# Antibody Fv design against the PH domain of Beige protein homolog 1

The target is the BEACH-type PH domain of Beige protein homolog 1 from Schizosaccharomyces pombe.

Target sequence: ESGDSIQDVYNVSRIFGLEATEGILLLGKQYLYLMDNFFLRSDNEIVDVNDNSIIDERDPYLQLLHLQSLSSSGKVRRHISKENNWHWDFIDLSLVLKRFYLLRDVGLELFFKDGRSFLTILSNTKNRDSLYQKLV

Starting Fv, with heavy (H:) and light (L:) chains each numbered sequentially: VH: QVQLVQSGAEVKKPGASVKVSCKAFGYTFTDNKMHWVRQAPGQGLEWVGWINPNNGDTRYAQKFQGRVTMTRDTSISTAYMELSRLRSDDTAVYYCARNGKYHLGGFPSWGQGTMVTVSS VL: DIQMTQSPSSVSASVGDRVTIACQASQYISFALNWYQQRPGKAPQLLIYASMFLQSGVPSRFSGSGSGTDFTLTINSLQPEDFATYYCQQFYSRTYTFGGGTKLEIK

Backbone model:
């Protein structure tokens, strides 16, 4: 939202059905944000997920999930709602659960008061636990 | 507090080279890219390029390819920009600016600027 | 390189006015756009990052919006200190190009 400022950024893959969408999850002061198709490099630069510079930084497991989810020609975009806010108020976050995803302890499922939920996976358990601690 | 302190003003003749320094304080120098941006008198901002201080990788704007070299010395947290074969239209203030960790490509910190004057 | 076109190149306005400045990218850049304010004789200062986020210390009368190719910076209730030059800048392609600037002048 306008007027918010970002406190933390995480590389995530959002799981929806059989699809995994790479992106960054942003923690503001008041809102949680999800921006698809960006990647946070180790030098803190945000780049498009199709940029060649992330090949060496991308987790091999997440790379396999991207290939398995098979997206069209490099313009991998999930639906952007017309009501769309790429954001949720933290006040509306009702439950956060740690999950295994395909035998890795790297998942985080977020539940909101309006009944919506989504599953994210992170590159390693340490980053997942870091995000978990920020949300609870 | 993050602070970027640049070297002093330079006067050069056409054909010469100039090397501007930018010393970083208040953050881990190797964690963020350093950018160089110039501004000719009365003109807009023009991005020159960046250096990744961790590994020395660089990217330059096409206009400056072949004339600019960006380097760094991590032991003193200092980035450098060298521009060669100077022309009068290279007269400008040269700024260093860094990426922010949580600023998504924005430059939250800028040096004070270094005036480079190229005159015959 | 991605080209950034700002409009207008200058605007005259009075204190209290609402001012909107536009920036257009030559190709799709998602939200990868920043806004800077530069007062005469000073280094630029980050105002808005990633189209919509406010830098620490920037007044709430400033807001940004847009995605894709068309972006706007809006200043509600213009103040005397807001008379400056404003630049947009893309960061989508790791080649951080600036727009030509918009000079905001007091009427």

All structures and binding effects described here are computed, and none has been measured.

## Around target Asp43, Asn44 and Glu45

Step 1 swaps H:lysine 101 to tyrosine and L:arginine 94 to lysine. Predicted affinity falls sharply, so the starting design remains the reference, the best so far. In it, H:Lys101 of CDR-H3 rests against target Asn44, while L:Arg94 of CDR-L3 forms salt bridges with target Glu45 and Asp51 and a hydrogen bond with Ser53. Lysine keeps arginine's charge but may not span that network. The variant cannot be placed reliably on the target, and neither swap can be blamed alone.

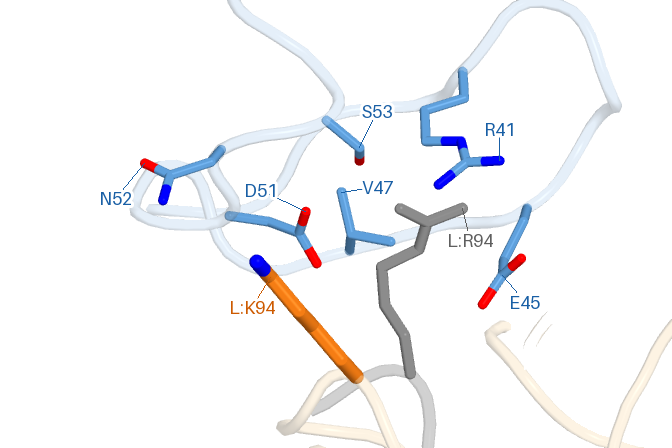
L:arginine 94 to lysine near target Glu45, Asp51 and Ser53, with the old side chain gray, the new one orange and target residues blue. The close-ups each come from a single predicted structure, whose polar contacts are dashed; the text goes by what most predictions agree on, which may be fewer bonds.

Step 2 swaps L:tyrosine 28 to glutamate and L:tyrosine 96 to arginine. Predicted affinity holds about level, and the reference stays. In CDR-L3, L:Arg96 makes a salt bridge with target Glu45, replacing the tyrosine's hydrogen bond and packing. In CDR-L1, L:Glu28 gives up a glancing touch on target Arg77. Heavy-chain hydrogen bonds are both gained and lost, so the exchanges may cancel.

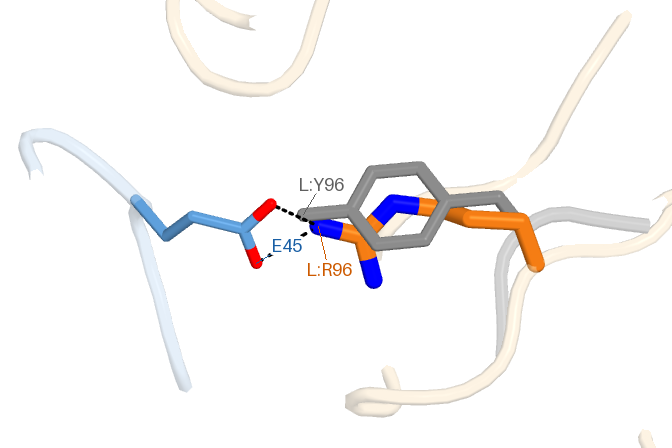
L:tyrosine 96 to arginine beside target Glu45.

Step 3 swaps H:lysine 33 to arginine and H:asparagine 99 to glutamine. The pair is expected to hurt and is dropped. H:Arg33 in CDR-H1 keeps the lysine's salt bridges to target Asp43 and Glu45, still near the positive Arg41, and H:Gln99 in CDR-H3 newly touches target Glu45. However, H:Asn32 loses its hydrogen bond to target Asn44, and L:Arg94 its packing against target Glu45. The larger side chains may crowd this patch.

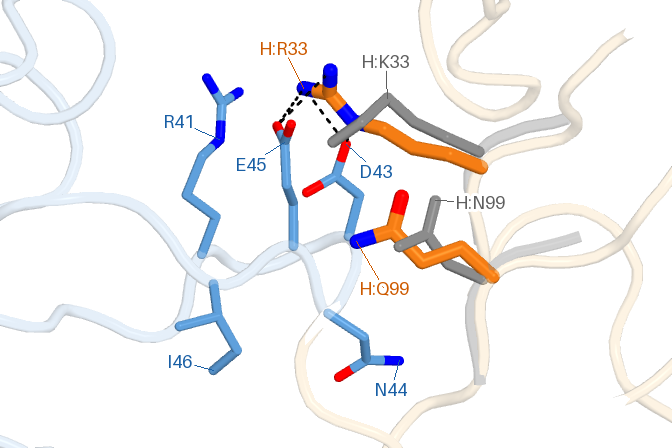
H:lysine 33 to arginine and H:asparagine 99 to glutamine, with target Arg41, Asp43, Asn44 and Glu45.

Step 4 swaps H:lysine 101 to arginine and H:histidine 103 to proline, both in CDR-H3. Predicted affinity falls steeply, and neither is kept. In the reference, H:Lys101 touches target Asn44 and H:His103 has no lasting contact; the variant gives no dependable bound arrangement. Proline restricts the backbone and lacks an amide hydrogen, so it may distort the loop, though its effect is not isolated.

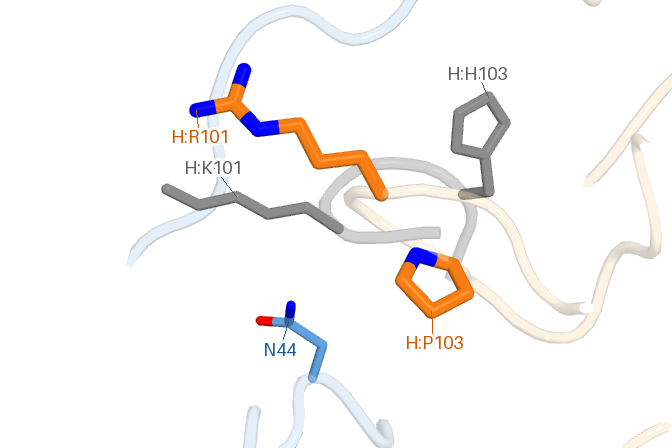
H:lysine 101 to arginine and H:histidine 103 to proline near target Asn44.

## The light-chain loops and CDR-H1

Step 5 swaps L:serine 93 to asparagine in CDR-L3. Predicted affinity is essentially unchanged, so serine stays. Neither side chain engages the target steadily. Elsewhere, L:Tyr28 and L:Ser30 gain hydrogen bonds to target His79 while the heavy chain loses contacts with target Asp43 and Asn44, apparently an even trade.

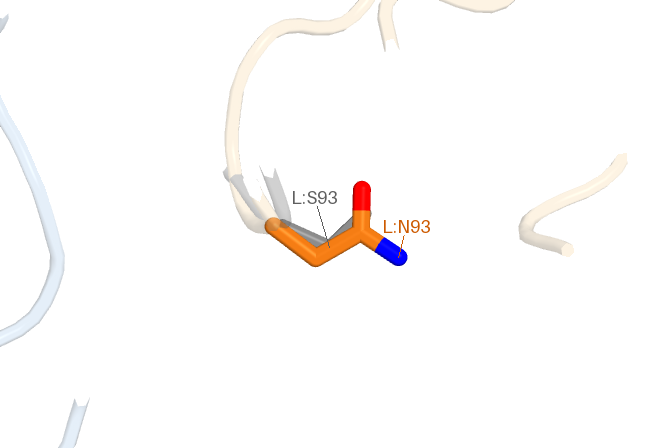
L:serine 93 to asparagine, with no target residue near enough to draw.

Step 6 swaps L:tyrosine 28 to isoleucine and L:phenylalanine 53 to valine. Together they are expected neither to help nor to hurt, and the reference stands. L:Phe53 in CDR-L2 lies against target Ile6, Leu26, Tyr33 and Met35, of which the smaller valine reaches only Tyr33. L:Ile28 merely grazes target Glu83. The binder shifts, and new packing, including H:Tyr102 against target Leu40, may offset the losses.

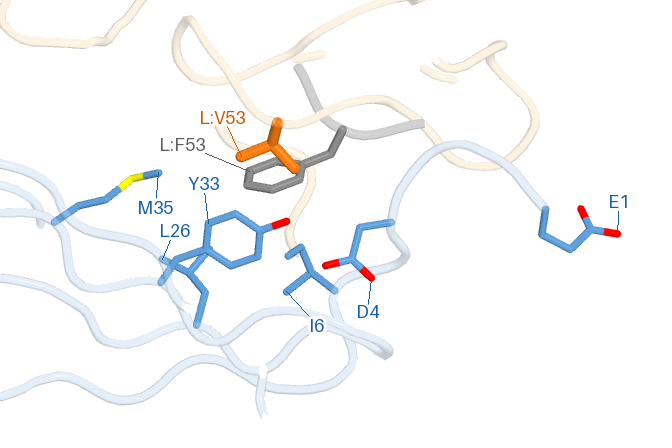
L:phenylalanine 53 to valine, with target Ile6, Leu26, Tyr33 and Met35.

Step 7 swaps H:aspartate 31 to asparagine in CDR-H1. Predicted affinity hardly moves, and the swap is not kept. Either residue bonds to target Asn44 through its own backbone, which plausibly makes the side-chain charge unimportant.

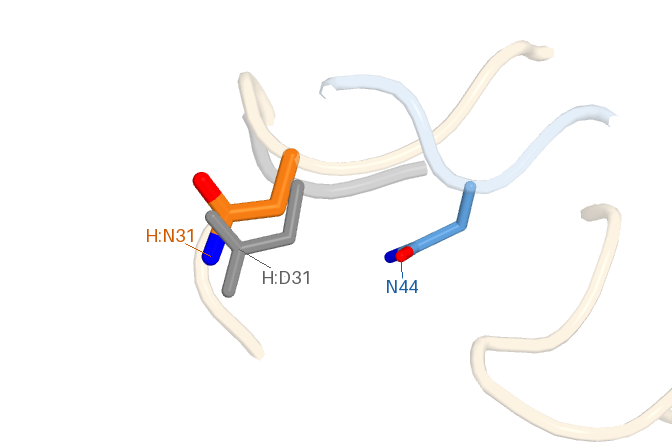
H:aspartate 31 to asparagine beside target Asn44.

## CDR-H3 and CDR-L1 against the target strands

Step 8 swaps H:tyrosine 102 to histidine in CDR-H3. Predicted affinity rises, and this design becomes the reference. The tyrosine lies along target Ile6, Gln7, Asp8 and Val9. Histidine gives up target Val9 but adds a hydrogen bond to the backbone of Gln7. A small polar ring able to pair with the strand's backbone may explain the gain, even as H:Lys101 loses its packing against target Asn44.

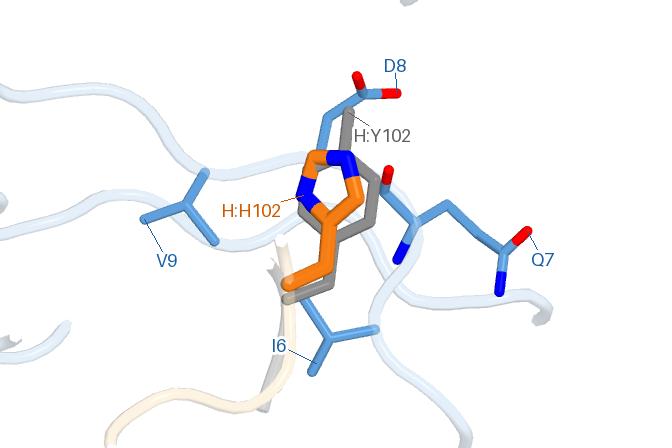
H:tyrosine 102 to histidine along target Ile6, Gln7, Asp8 and Val9.

Step 9 swaps H:glycine 105 to histidine and L:alanine 32 to methionine. The combination is expected to help, and both join the reference. Neither old residue has a steady contact in the step 8 design. Now H:His105 in CDR-H3 hydrogen-bonds to the backbone of target Ile6, and the long, nonpolar L:Met32 in CDR-L1 reaches target Phe38 and Ile46. The binder resettles: H:Lys101 gains a salt bridge and H:His102 a hydrogen bond to target Asp8, while H:Asn32 and H:Asn52 lose hydrogen bonds. The benefit could come from either swap or from the shift.

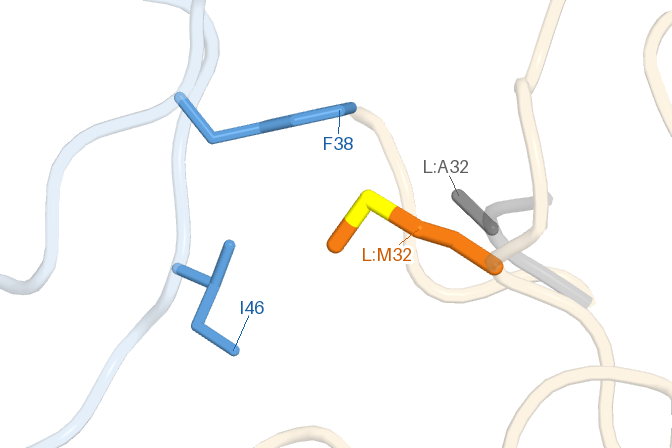
L:alanine 32 to methionine beside target Phe38 and Ile46.

Step 10 swaps H:histidine 103 to lysine and L:serine 30 to asparagine. A large fall in predicted affinity rules the pair out. In the reference, H:His103 now pairs backbone to backbone with target Asn44, lies against Glu45 and bonds to the backbone of Ile46. L:Ser30 in CDR-L1 touches target Phe38. A flexible lysine may fail to reproduce the ring's fit, but the variant's placement is too uncertain to show what breaks.

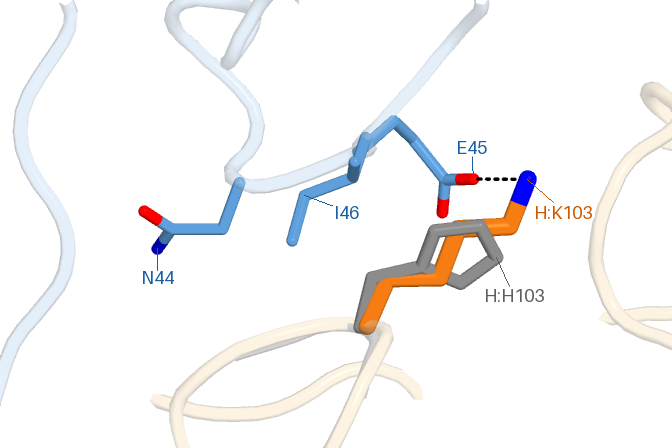
H:histidine 103 to lysine, with target Asn44, Glu45 and Ile46.

## The target's N-terminal segment and acidic side chains

Step 11 swaps H:lysine 33 to arginine and H:lysine 101 to arginine. Predicted affinity falls, leaving the reference as it is. H:Arg101 keeps the salt bridge to target Asp8 and the backbone bond to Asn44, and adds a bond to the backbone of Gln7. H:Arg33 keeps its salt bridges but no longer packs against target Asp43, and H:His102 loses its bond to target Asp8. The parallel with step 3 casts suspicion on H:Arg33, though it is never tried alone.

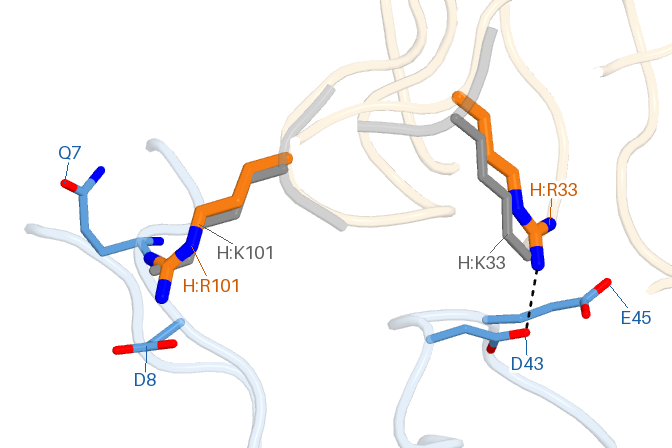
H:lysine 101 to arginine and H:lysine 33 to arginine, with target Gln7, Asp8, Asp43 and Glu45.

Step 12 swaps L:phenylalanine 53 to leucine. This is expected to hurt, so phenylalanine stays. Leucine still meets target Asp4 and Ile6 but trades Tyr33 for Ser2. L:Tyr49 loses its packing against target Ile6, H:Leu104 leaves target Leu26, and H:His102 loses its bond to target Asp8. Leucine's particular shape may unsettle the surrounding contacts, despite new ones from CDR-L1.

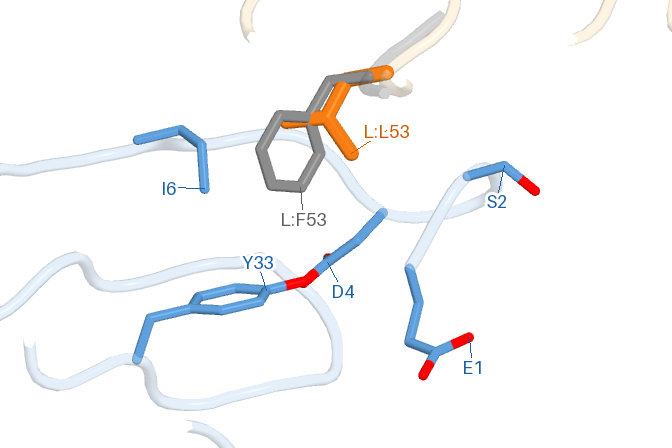
L:phenylalanine 53 to leucine near target Ser2, Asp4, Ile6 and Tyr33.

Step 13 swaps H:lysine 101 to arginine and H:histidine 102 to tyrosine. Predicted affinity rises, and both are carried forward. H:Arg101 makes the same contacts as in step 11, probably because its guanidinium group can serve both a carboxylate and a backbone carbonyl. H:Tyr102 gives up the hydrogen bond to target Asp8 but covers Asp8, Val9, Leu40 and Asn44 and bonds to the backbone of Val9. This reverses step 8, suggesting that the larger ring finds a better seat after the binder's shift, although neither swap is isolated here.

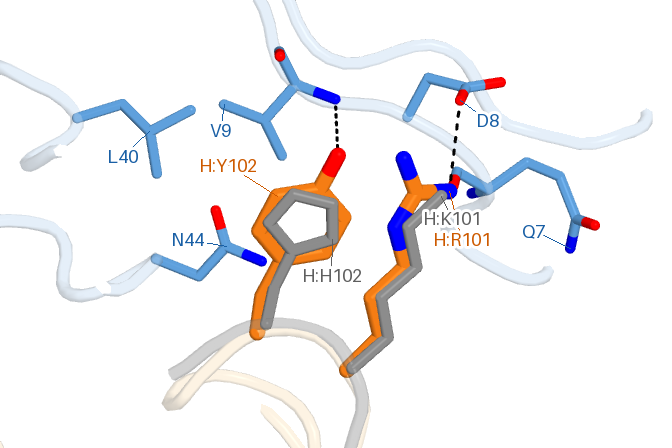
H:histidine 102 to tyrosine and H:lysine 101 to arginine, with target Gln7, Asp8, Val9, Leu40 and Asn44.

Step 14 swaps L:phenylalanine 53 to alanine. Predicted affinity stays about the same, and the reference is retained. The ring's packing against target Asp4, Ile6 and Tyr33 shrinks to a faint touch on Asp4. New hydrogen bonds, from L:Tyr49 to target Ser5 and from H:Trp50 to target Glu45, may compensate. The contacts do not fully explain why alanine is tolerated when leucine is not.

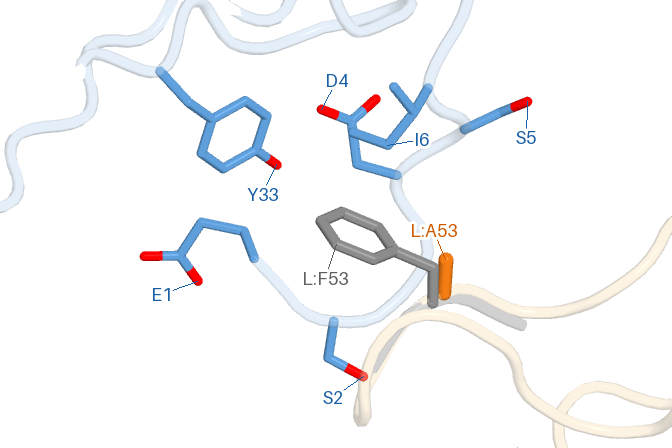
L:phenylalanine 53 to alanine near target Asp4, Ser5, Ile6 and Tyr33.

## The whole interface

The step 13 design is the overall best, with a confidently modelled interface and predicted affinity far above the start. It carries H:Arg101, H:His105 and L:Met32, with H:Tyr102 restored.

Final Fv: VH: QVQLVQSGAEVKKPGASVKVSCKAFGYTFTDNKMHWVRQAPGQGLEWVGWINPNNGDTRYAQKFQGRVTMTRDTSISTAYMELSRLRSDDTAVYYCARNGRYHLHGFPSWGQGTMVTVSS VL: DIQMTQSPSSVSASVGDRVTIACQASQYISFMLNWYQQRPGKAPQLLIYASMFLQSGVPSRFSGSGSGTDFTLTINSLQPEDFATYYCQQFYSRTYTFGGGTKLEIK

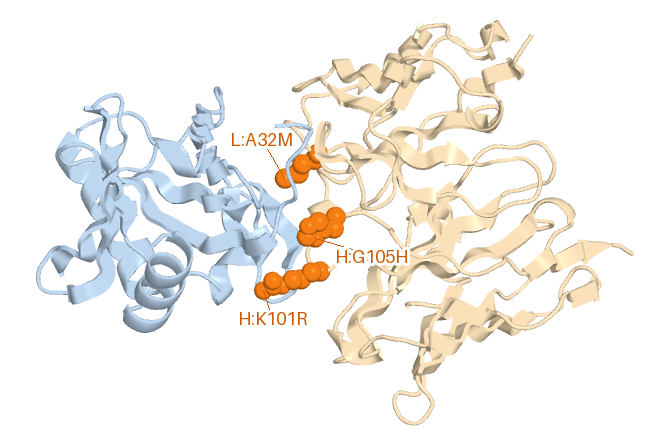
The final complex, with the target pale blue, the binder pale orange and side chains that differ from the start as orange spheres.

The predictions favor a CDR-H3 that hydrogen-bonds to the target's backbone. That means a positive side chain at H:101 facing target Asp8, a polar aromatic ring at H:102 chosen to suit the binder's orientation, H:His103 along target Asn44 to Ile46, and H:His105 at target Ile6. Nonpolar side chains support this core: H:Leu104 against target Ile6 and Ile46, and L:Phe31 and L:Met32 around target Phe38. The positive H:Lys33 and L:Arg94 meet the acidic patch at target Asp43 and Glu45.

The predictions tolerate asparagine at H:31 and L:93, and valine or alanine at L:53, but disfavor leucine there. They also argue against proline or lysine at H:103, arginine at H:33, and H:Tyr101 combined with L:Lys94, although these last warnings all rest on paired swaps.